Designing a minibinder for a MarR family regulator from Lentzea

Our target is a DNA-binding transcriptional regulator of the MarR family, from Lentzea. The sequence shown may be a single domain of it.

Target sequence: MSLHQEVLDQVRAVAAVTTRLGDAFAQATGLNRTDATALAMVMDAGDAGDDIGPSQLARQLRVTTAATTALVDRLVAAGHLERVPDPSDRRRLVLRITTSALSEGREFFGSVNTALLAATSGFTADELDVVARYLGVVRATIEQHPPEA

Starting design, a minibinder of 92 residues: MAEDFSNFSEEERREYMLKLFDQLEEILEEVDEGEPMSPDDIFDWLTYVFGMARMAGMTWEEIIEEAKKRPSVEKHIEKHRKALDAYIKELQ

Backbone model:
């Protein structure tokens, strides 16, 4: 097995573990898998300072706009999300995680994230730059060719 | 917050919803006058206001009736009819 194949195998293994974390979060909060994934995506966007709208979320989930909008309605009704006009462009609506949902997510995922940062602290900036670029390509490729299973 | 009606009286909910319908008309009127806005953003605004109206206790019949009082909103409801029908179906 080549090193490149080994790296791709690790990407798949990490994705499987990440999926199980998402399932555990959904079970803990009473959400279905897609709802939990949607919350995670909105949270990640907010952490990156780049809030996303419902239609952008639909594209990332690879779910119809109608189904995603109904999902957002459920998450709003459950007190997890809110829609707000983008301060920089009032014609654009973005999704924001509520304060209570942020606290719940931080409690569930925060210790794992802290442990991951600590465990990977030995990588140099140059090494992390290569990893980030590689993973960006992998993510973009998968988004263009959704996995079969 | 706009999407939490728990502290609102029925009258306060209605007043808030009328403001949202008016805001929606203002945005869509600007689009009709040439302001660029993607079909996705238009759909997001339509369903935002409709979803909020549902949470405020309005029926779909009441929502459509109130929306039709606003020319640009009515126009864009018709343009997005298939997508809005699909959205409403998802809620059933």
């Amino acid at each position: 097995m080549s090193l490149h194949q080994e790296v791709l195998d690790q990407v798949r293994a990490v994705a499987a573990v990440t999926t199980r974390l998402g399932d555990a979060f959904a079970q803990a909060t009473g959400l279905n898998r897609t709802d939990a994934t949607a919350l995670a995506m909105v949270m990640d966007a907010g952490d990156a300072g780049d809030d996303i709208g419902p239609s952008q979320l639909a594209r990332q989930l690879r779910v119809t706009t109608a189904a995603t909008t109904a999902l957002v309605d459920r998450l709003v009704a459950a007190g997890h999300l809110e829609r707000v006009p983008d301060p920089s462009d009032r014609r654009r609506l973005v999704l924001r995680i509520t304060t209570s949902a942020l606290s719940e997510g931080r409690e569930f995922f925060g210790s794992v994230n802290t442990a991951l940062l600590a465990a990977t602290s030995g990588f140099t900036a140059d090494e992390l730059d290569v990893v980030a670029r590689y993973l960006g390509v992998v993510r973009a490729t998968i988004e263009q060719h959704p996995p079969e299973a | 917050m706009a999407e939490d009606f728990s502290n609102f009286s029925e009258e306060e909910r209605r007043e808030y919803m009328l403001k949202l319908f008016d805001q929606l008309e203002e945005i869509l009127e600007e689009v009709d006058e040439g302001e660029p806005m993607s079909p996705d953003d238009i759909f997001d605004w339509l369903t935002y206001v409709f979803g909020m109206a549902r949470m405020a206790g309005m029926t779909w019949e009441e929502i459509i009736e109130e929306a039709k009082k606003r020319p640009s909103v009515e126009k864009h409801i018709e343009k997005h009819r298939k997508a809005l029908d699909a959205y409403i179906k998802e809620l059933q």

The target's site has a helical part, which includes Ser55, Arg59, the small residues Thr65, Ala66, Ala67, Thr69 and Ala70, and then Asp73 and Val76. Beside it are strands carrying Glu82, Arg83, Pro85 and Leu93, and a loop bearing Arg90, Arg91 and Arg92. The binder meets this surface mainly with its second and fourth helices and its loops.

Every structure and binding outcome here is computed, and none is measured. We compare each variant with the parent, meaning the best design so far, and every change is in the binder.

Variant 1. We begin with Thr47Gln + Ala86Tyr. Thr47, in the second helix, rests against the target's Thr69, while Ala86, in the fourth, just grazes its Ala66. The pair is predicted to bind far worse, and we keep the starting design. No reliable bound arrangement emerges. Both side chains grow, so crowding is plausible, but we cannot say which is responsible.

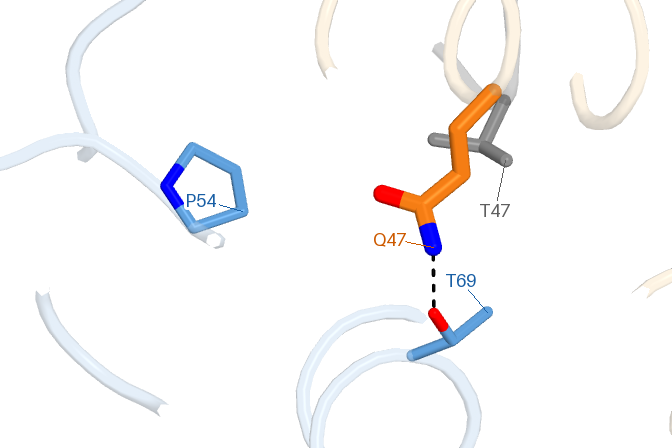
Thr47Gln near the target's Pro54 and Thr69, with the old side chain gray, the new one orange and target residues blue. In every panel, a dashed line is a polar contact in that particular model; the description keeps to bonds found in a majority of the models.

Variant 2. Tyr87Phe + Leu91Phe alters the fourth helix. Tyr87 lies against the target's Thr69 and Asp73 and hydrogen-bonds to the latter, and Leu91 sits on its Ala70. Predicted affinity decreases sharply. Phe87 retains Thr69 but has no hydroxyl for Asp73, and Phe91 now lies against Asp73 instead of Ala70. Elsewhere, the binder's Glu3 leaves Glu82 and its Met55 leaves Val76. Giving a carboxylate a nonpolar ring in place of a hydrogen-bond partner may be costly, though the two changes are not separated.

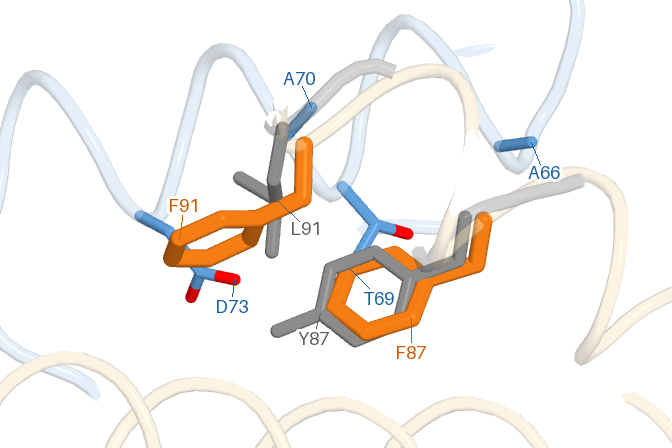
Tyr87Phe + Leu91Phe with the target's Ala66, Thr69, Ala70 and Asp73.

Variant 3. Next is Ile27Val + Tyr48Glu. Ile27, in the first helix, brushes the target's Arg90 and Arg91, and Tyr48, in the second, leans on its Arg83 and Leu93. This variant ranks far worse, with no dependable model of the complex. Glutamate could in principle pair with arginine, but it lacks a ring to cover leucine. Either change might account for the loss.

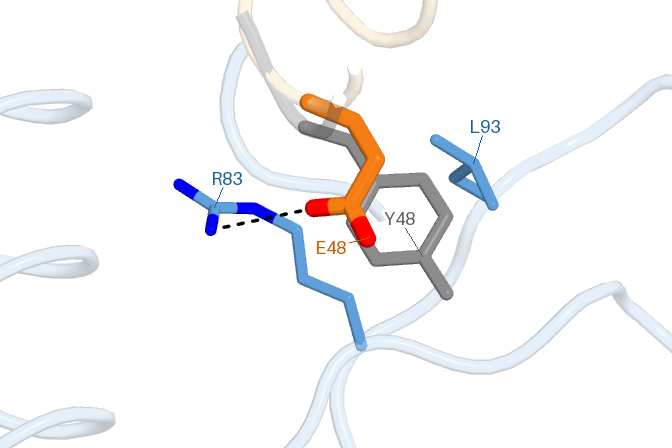
Tyr48Glu beside the target's Arg83 and Leu93.

Variant 4. Glu3Leu + Asp41Leu replaces two acids. Glu3, in the N-terminal loop, touches the target's Val76 and Glu82 and hydrogen-bonds to the backbone of Arg83. Asp41, in the second helix, lies against the target's Arg92. The combination is expected to reduce affinity greatly, and the binder finds no clear placement. Removing negative charge near arginines is a possible cause, although we cannot divide it between the positions.

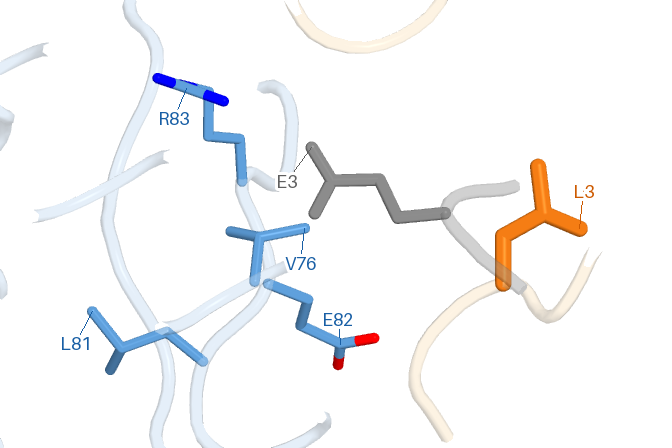
Glu3Leu among the target's Val76, Leu81, Glu82 and Arg83.

Variant 5. Gly51Ser falls in the second helix, where the glycine only skims the target's Asp73. The variant is predicted to bind better, and it becomes the parent. Ser51 makes a hydrogen bond to Asp73, while the binder's Glu3 loses its packing against Glu82. The likely gain is a small hydroxyl that reaches the carboxylate without demanding much room. Serine is also generally easier on a helix than glycine.

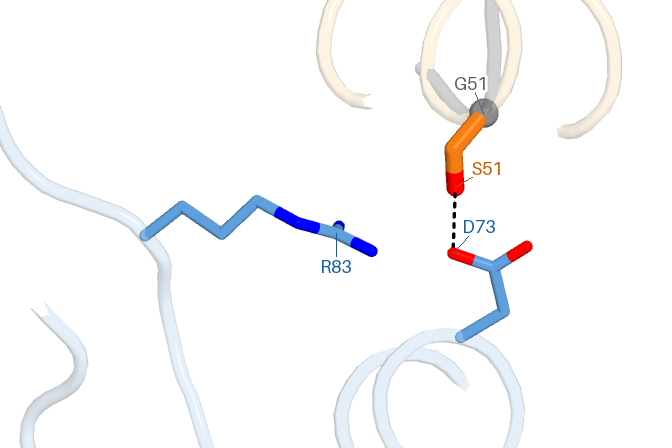
Gly51Ser with the target's Asp73 and Arg83.

Variant 6. With Ser51 in place, we turn to Glu35Lys. Glu35 sits in the loop before the second helix and forms a salt bridge with the target's Arg91. Predicted affinity decreases steeply. There is no trustworthy complex to inspect, but the chemistry suggests a reason: the salt bridge is forfeited, and a positive charge arrives beside a run of arginines.

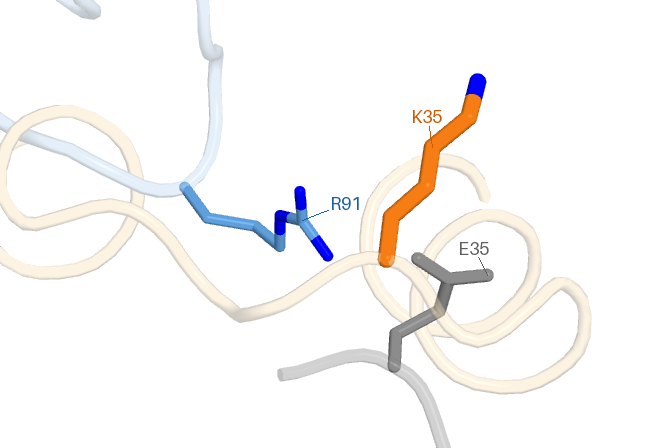
Glu35Lys, overlaid on the parent's pose, beside the target's Arg91.

Variant 7. Glu35Val changes the same salt-bridge partner of the target's Arg91 to a small hydrophobic residue. It ranks worse than the parent, though less severely than lysine. Val35 still lies against Arg91 but cannot pair with its charge. Nonpolar contact seems to be only a partial substitute.

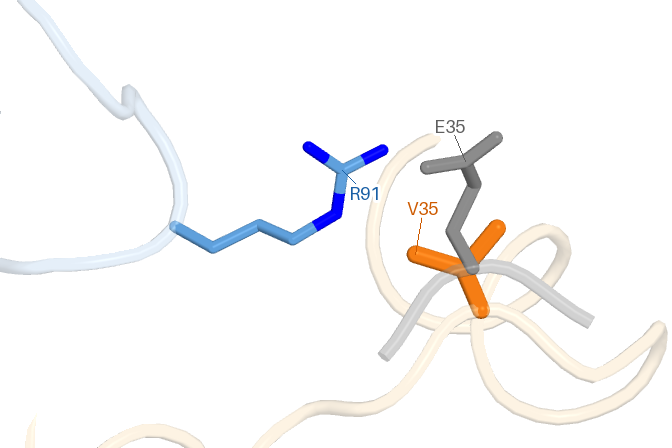
Glu35Val next to the target's Arg91.

Variant 8. Now Ile27Val appears alone, removing one methyl group from the residue that lightly touches the target's Arg90 and Arg91. It is predicted to bind much worse, and no convincing bound structure forms. Such faint contacts hardly explain this, though isoleucine may support the binder's own packing. This change could also have been enough in variant 3, which leaves the effect of Tyr48Glu open.

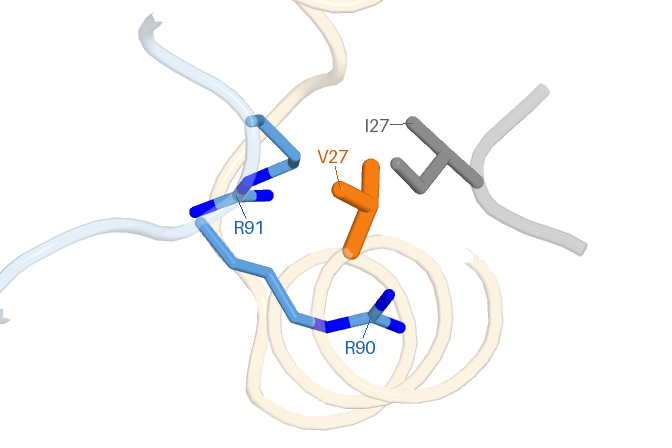
Ile27Val, superimposed on the parent's pose, with the target's Arg90 and Arg91.

Variant 9. Glu3Tyr + Pro36His alters two loops. In this parent, Glu3 touches the target's Val76 and Arg83, with both a salt bridge to Arg83 and a hydrogen bond to its backbone. Pro36 uses its own backbone to hydrogen-bond with the target's Arg91. The variant ranks far below the parent. Neither new residue keeps a stable contact, although the binder's Tyr87 picks up Ala70. The lost charge, the lost rigidity of proline, or both may be to blame.

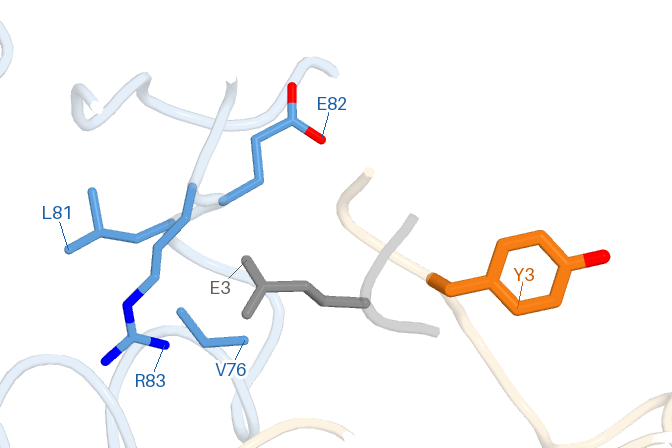
Glu3Tyr near the target's Val76, Leu81, Glu82 and Arg83.

Variant 10. In Met37Pro + Tyr48Arg, the loop residue Met37 starts out against the target's Arg91, and Tyr48 against its Arg83 and Leu93. We see a large decrease in predicted affinity, and the docking becomes uncertain. Proline could distort the loop, and a new arginine could repel Arg83, but this variant cannot distinguish those explanations.

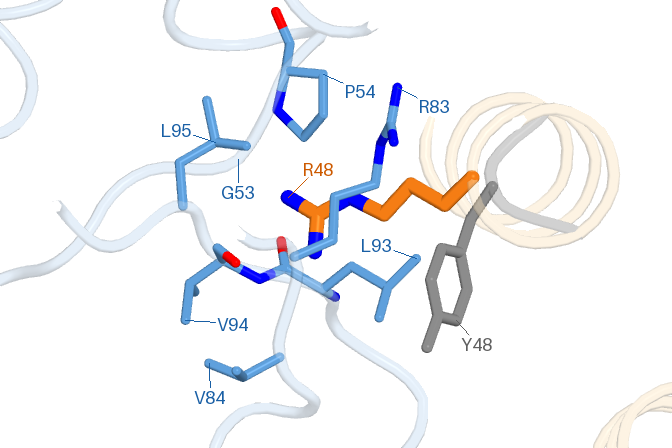
Tyr48Arg, placed on the parent's pose, with target residues including Pro54, Arg83 and Leu93.

Variant 11. Ala2Lys lies at the N-terminus, where the alanine makes only glancing contact with the target's Glu82. The change is expected to reduce affinity substantially, and it yields no reliable complex. The contacts do not explain this, since a lysine near a glutamate would seem reasonable.

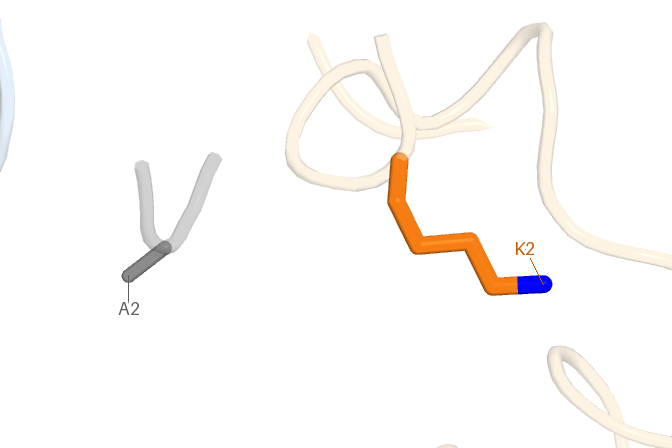
Ala2Lys, overlaid on the parent's pose, with no target residue close enough to draw.

Variant 12. Glu35Gln returns to the salt bridge with the target's Arg91, keeping the shape of glutamate without its charge. The variant is predicted to bind far worse and has no well-defined position on the target. Lysine, valine and glutamine all fall short, which points to the negative charge as the useful feature. Why valine fares better than glutamine is unclear.

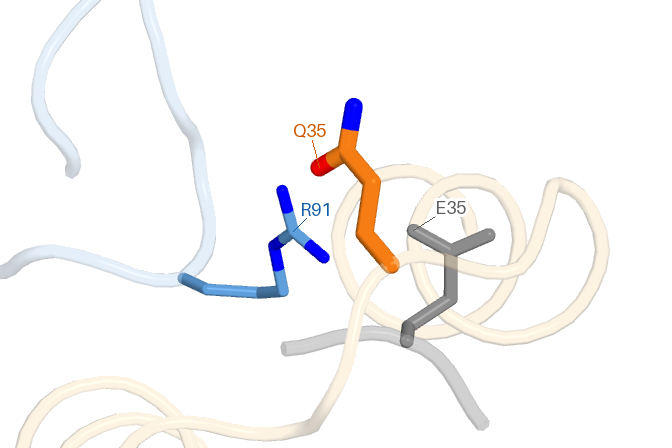
Glu35Gln, superimposed on the parent's pose, beside the target's Arg91.

Variant 13. Glu90Leu is in the fourth helix, where the glutamate rests on the target's Ala66 and Ala67. Predicted affinity is essentially unchanged, so the parent stays. Leu90 keeps both alanines and also reaches Ala70. Apparently either side chain can cover this patch, and the extra hydrophobic contact brings no net gain.

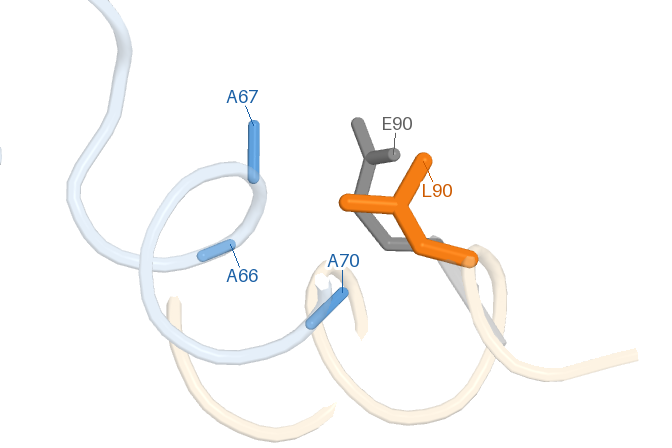
Glu90Leu over the target's Ala66, Ala67 and Ala70.

Variant 14. Ala86Lys, a turn earlier in that helix, replaces the residue that grazes the target's Ala66. It ranks much worse, without a credible bound model. Tyrosine here was part of variant 1, so both results would fit a position that needs to stay small, though the slight contact does not establish that.

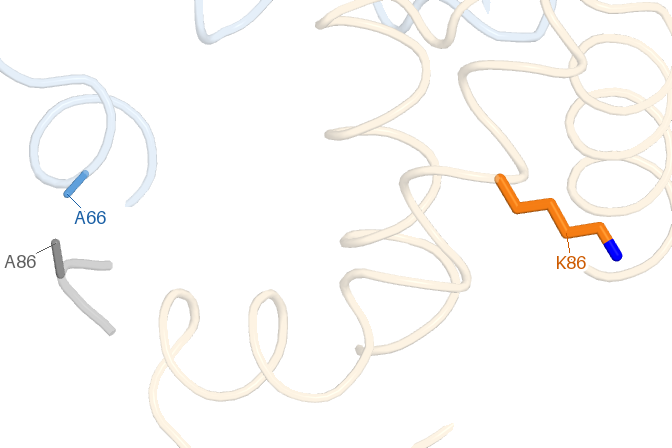
Ala86Lys, placed on the parent's pose, near the target's Ala66.

Variant 15. Asp40Gln changes a second-helix residue that touches the target's Ser55 and forms a salt bridge with its Arg59. The variant ranks about level with the parent and is not carried forward. Gln40 stays against Ser55 but gives up the salt bridge. This ion pair seems dispensable, in contrast to the one at position 35.

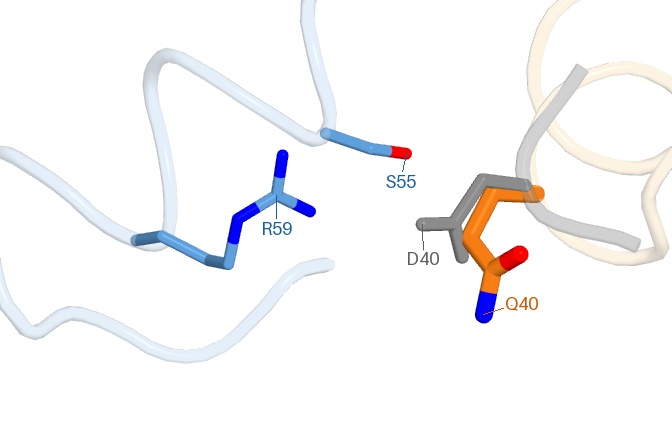
Asp40Gln with the target's Ser55 and Arg59.

Variant 16. Thr47Asp + Ala56Arg makes two changes in the second helix. Thr47 lies on the target's Thr69, and Ala56 has no lasting contact with the target. Together they are expected to enhance affinity, and both pass into the new parent. Asp47 keeps the packing on Thr69, hydrogen-bonds to it and forms a salt bridge with the target's Arg83, while Arg56 makes no stable contact. Around them, the binder's Ser51 gains a hydrogen bond to Arg83, Arg54 pairs with Asp73, and Asp44 packs against Ser55. Meanwhile Tyr87 lets go of Asp73, and Glu90 of Ala67. The polar network around Asp47 is the likeliest explanation, but Arg56 may contribute indirectly.

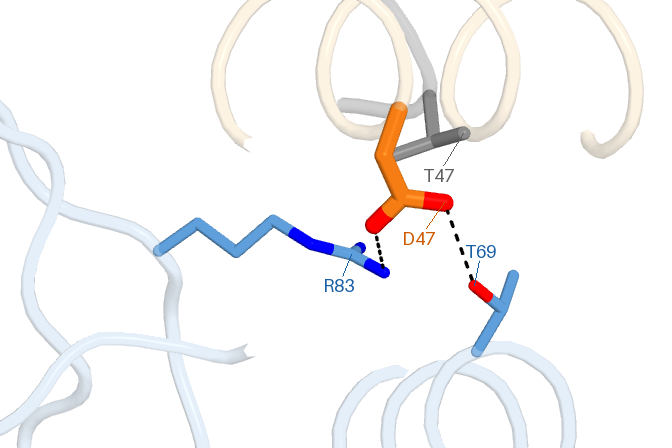
Thr47Asp with the target's Thr69 and Arg83.

Variant 17. Leu91His changes a fourth-helix leucine that, in this parent, covers the target's Ala66, Thr69 and Ala70. Predicted affinity decreases, and we retain leucine. His91 only brushes the two alanines. The binder also loses the hydrogen bond from Ser51 to Arg83, the salt bridge from Arg54 to Asp73, and the packing of Tyr87 on Ala66. A flat ring probably fits this shallow patch less well than leucine, consistent with phenylalanine leaving Ala70 in variant 2.

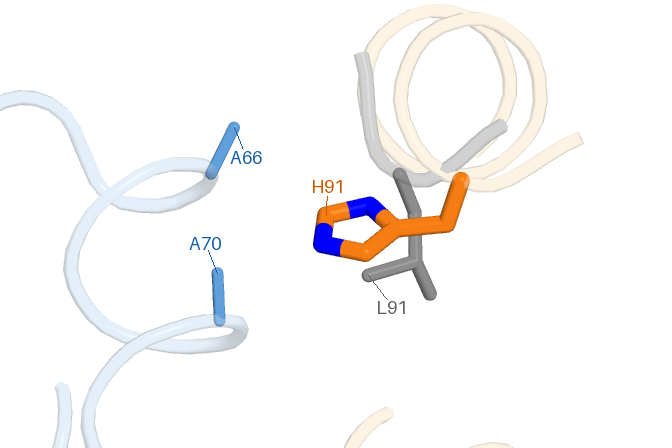
Leu91His near the target's Ala66 and Ala70, with the parent laid onto the variant's pose.

The best design overall is variant 16, which carries Thr47Asp + Gly51Ser + Ala56Arg. It ranks far better than the start, and its interface is predicted with confidence.

Final design: MAEDFSNFSEEERREYMLKLFDQLEEILEEVDEGEPMSPDDIFDWLDYVFSMARMRGMTWEEIIEEAKKRPSVEKHIEKHRKALDAYIKELQ

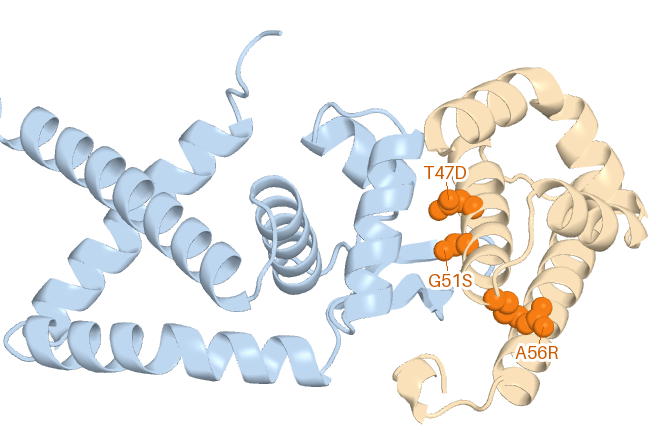
The final complex, with the target pale blue, the binder pale orange and the side chains that differ from the start as orange spheres.

So what does this target want? At its arginine loop, the predictions favor acids backed by nonpolar packing. The binder's Glu35 pairs with Arg91, Glu26 and Glu30 pair with Arg90, and Ile27, Met37 and Trp45 lie against the loop. Of these, Glu35 and Ile27 have support from single changes. Trp45 and Tyr48 also cover the target's Leu93, and Asp44 hydrogen-bonds to its Ser55, though none of those binder residues is tested alone.

In the middle of the site, the predictions favor short polar side chains: the binder's Ser51 between the target's Asp73 and Arg83, and Asp47 between Thr69 and Arg83, the latter introduced only together with Arg56. Over the target's Ala66, Thr69 and Ala70, they favor leucine at binder position 91, with Tyr87 alongside. Positions 40 and 90 each tolerate the one substitution tried.

The predictions argue against removing or reversing the charge at binder position 35, shortening Ile27, putting a ring at 91, and placing lysine at 2 or 86. They also caution us against judging by contacts alone, since a residue that scarcely meets the target can matter more than one holding a salt bridge.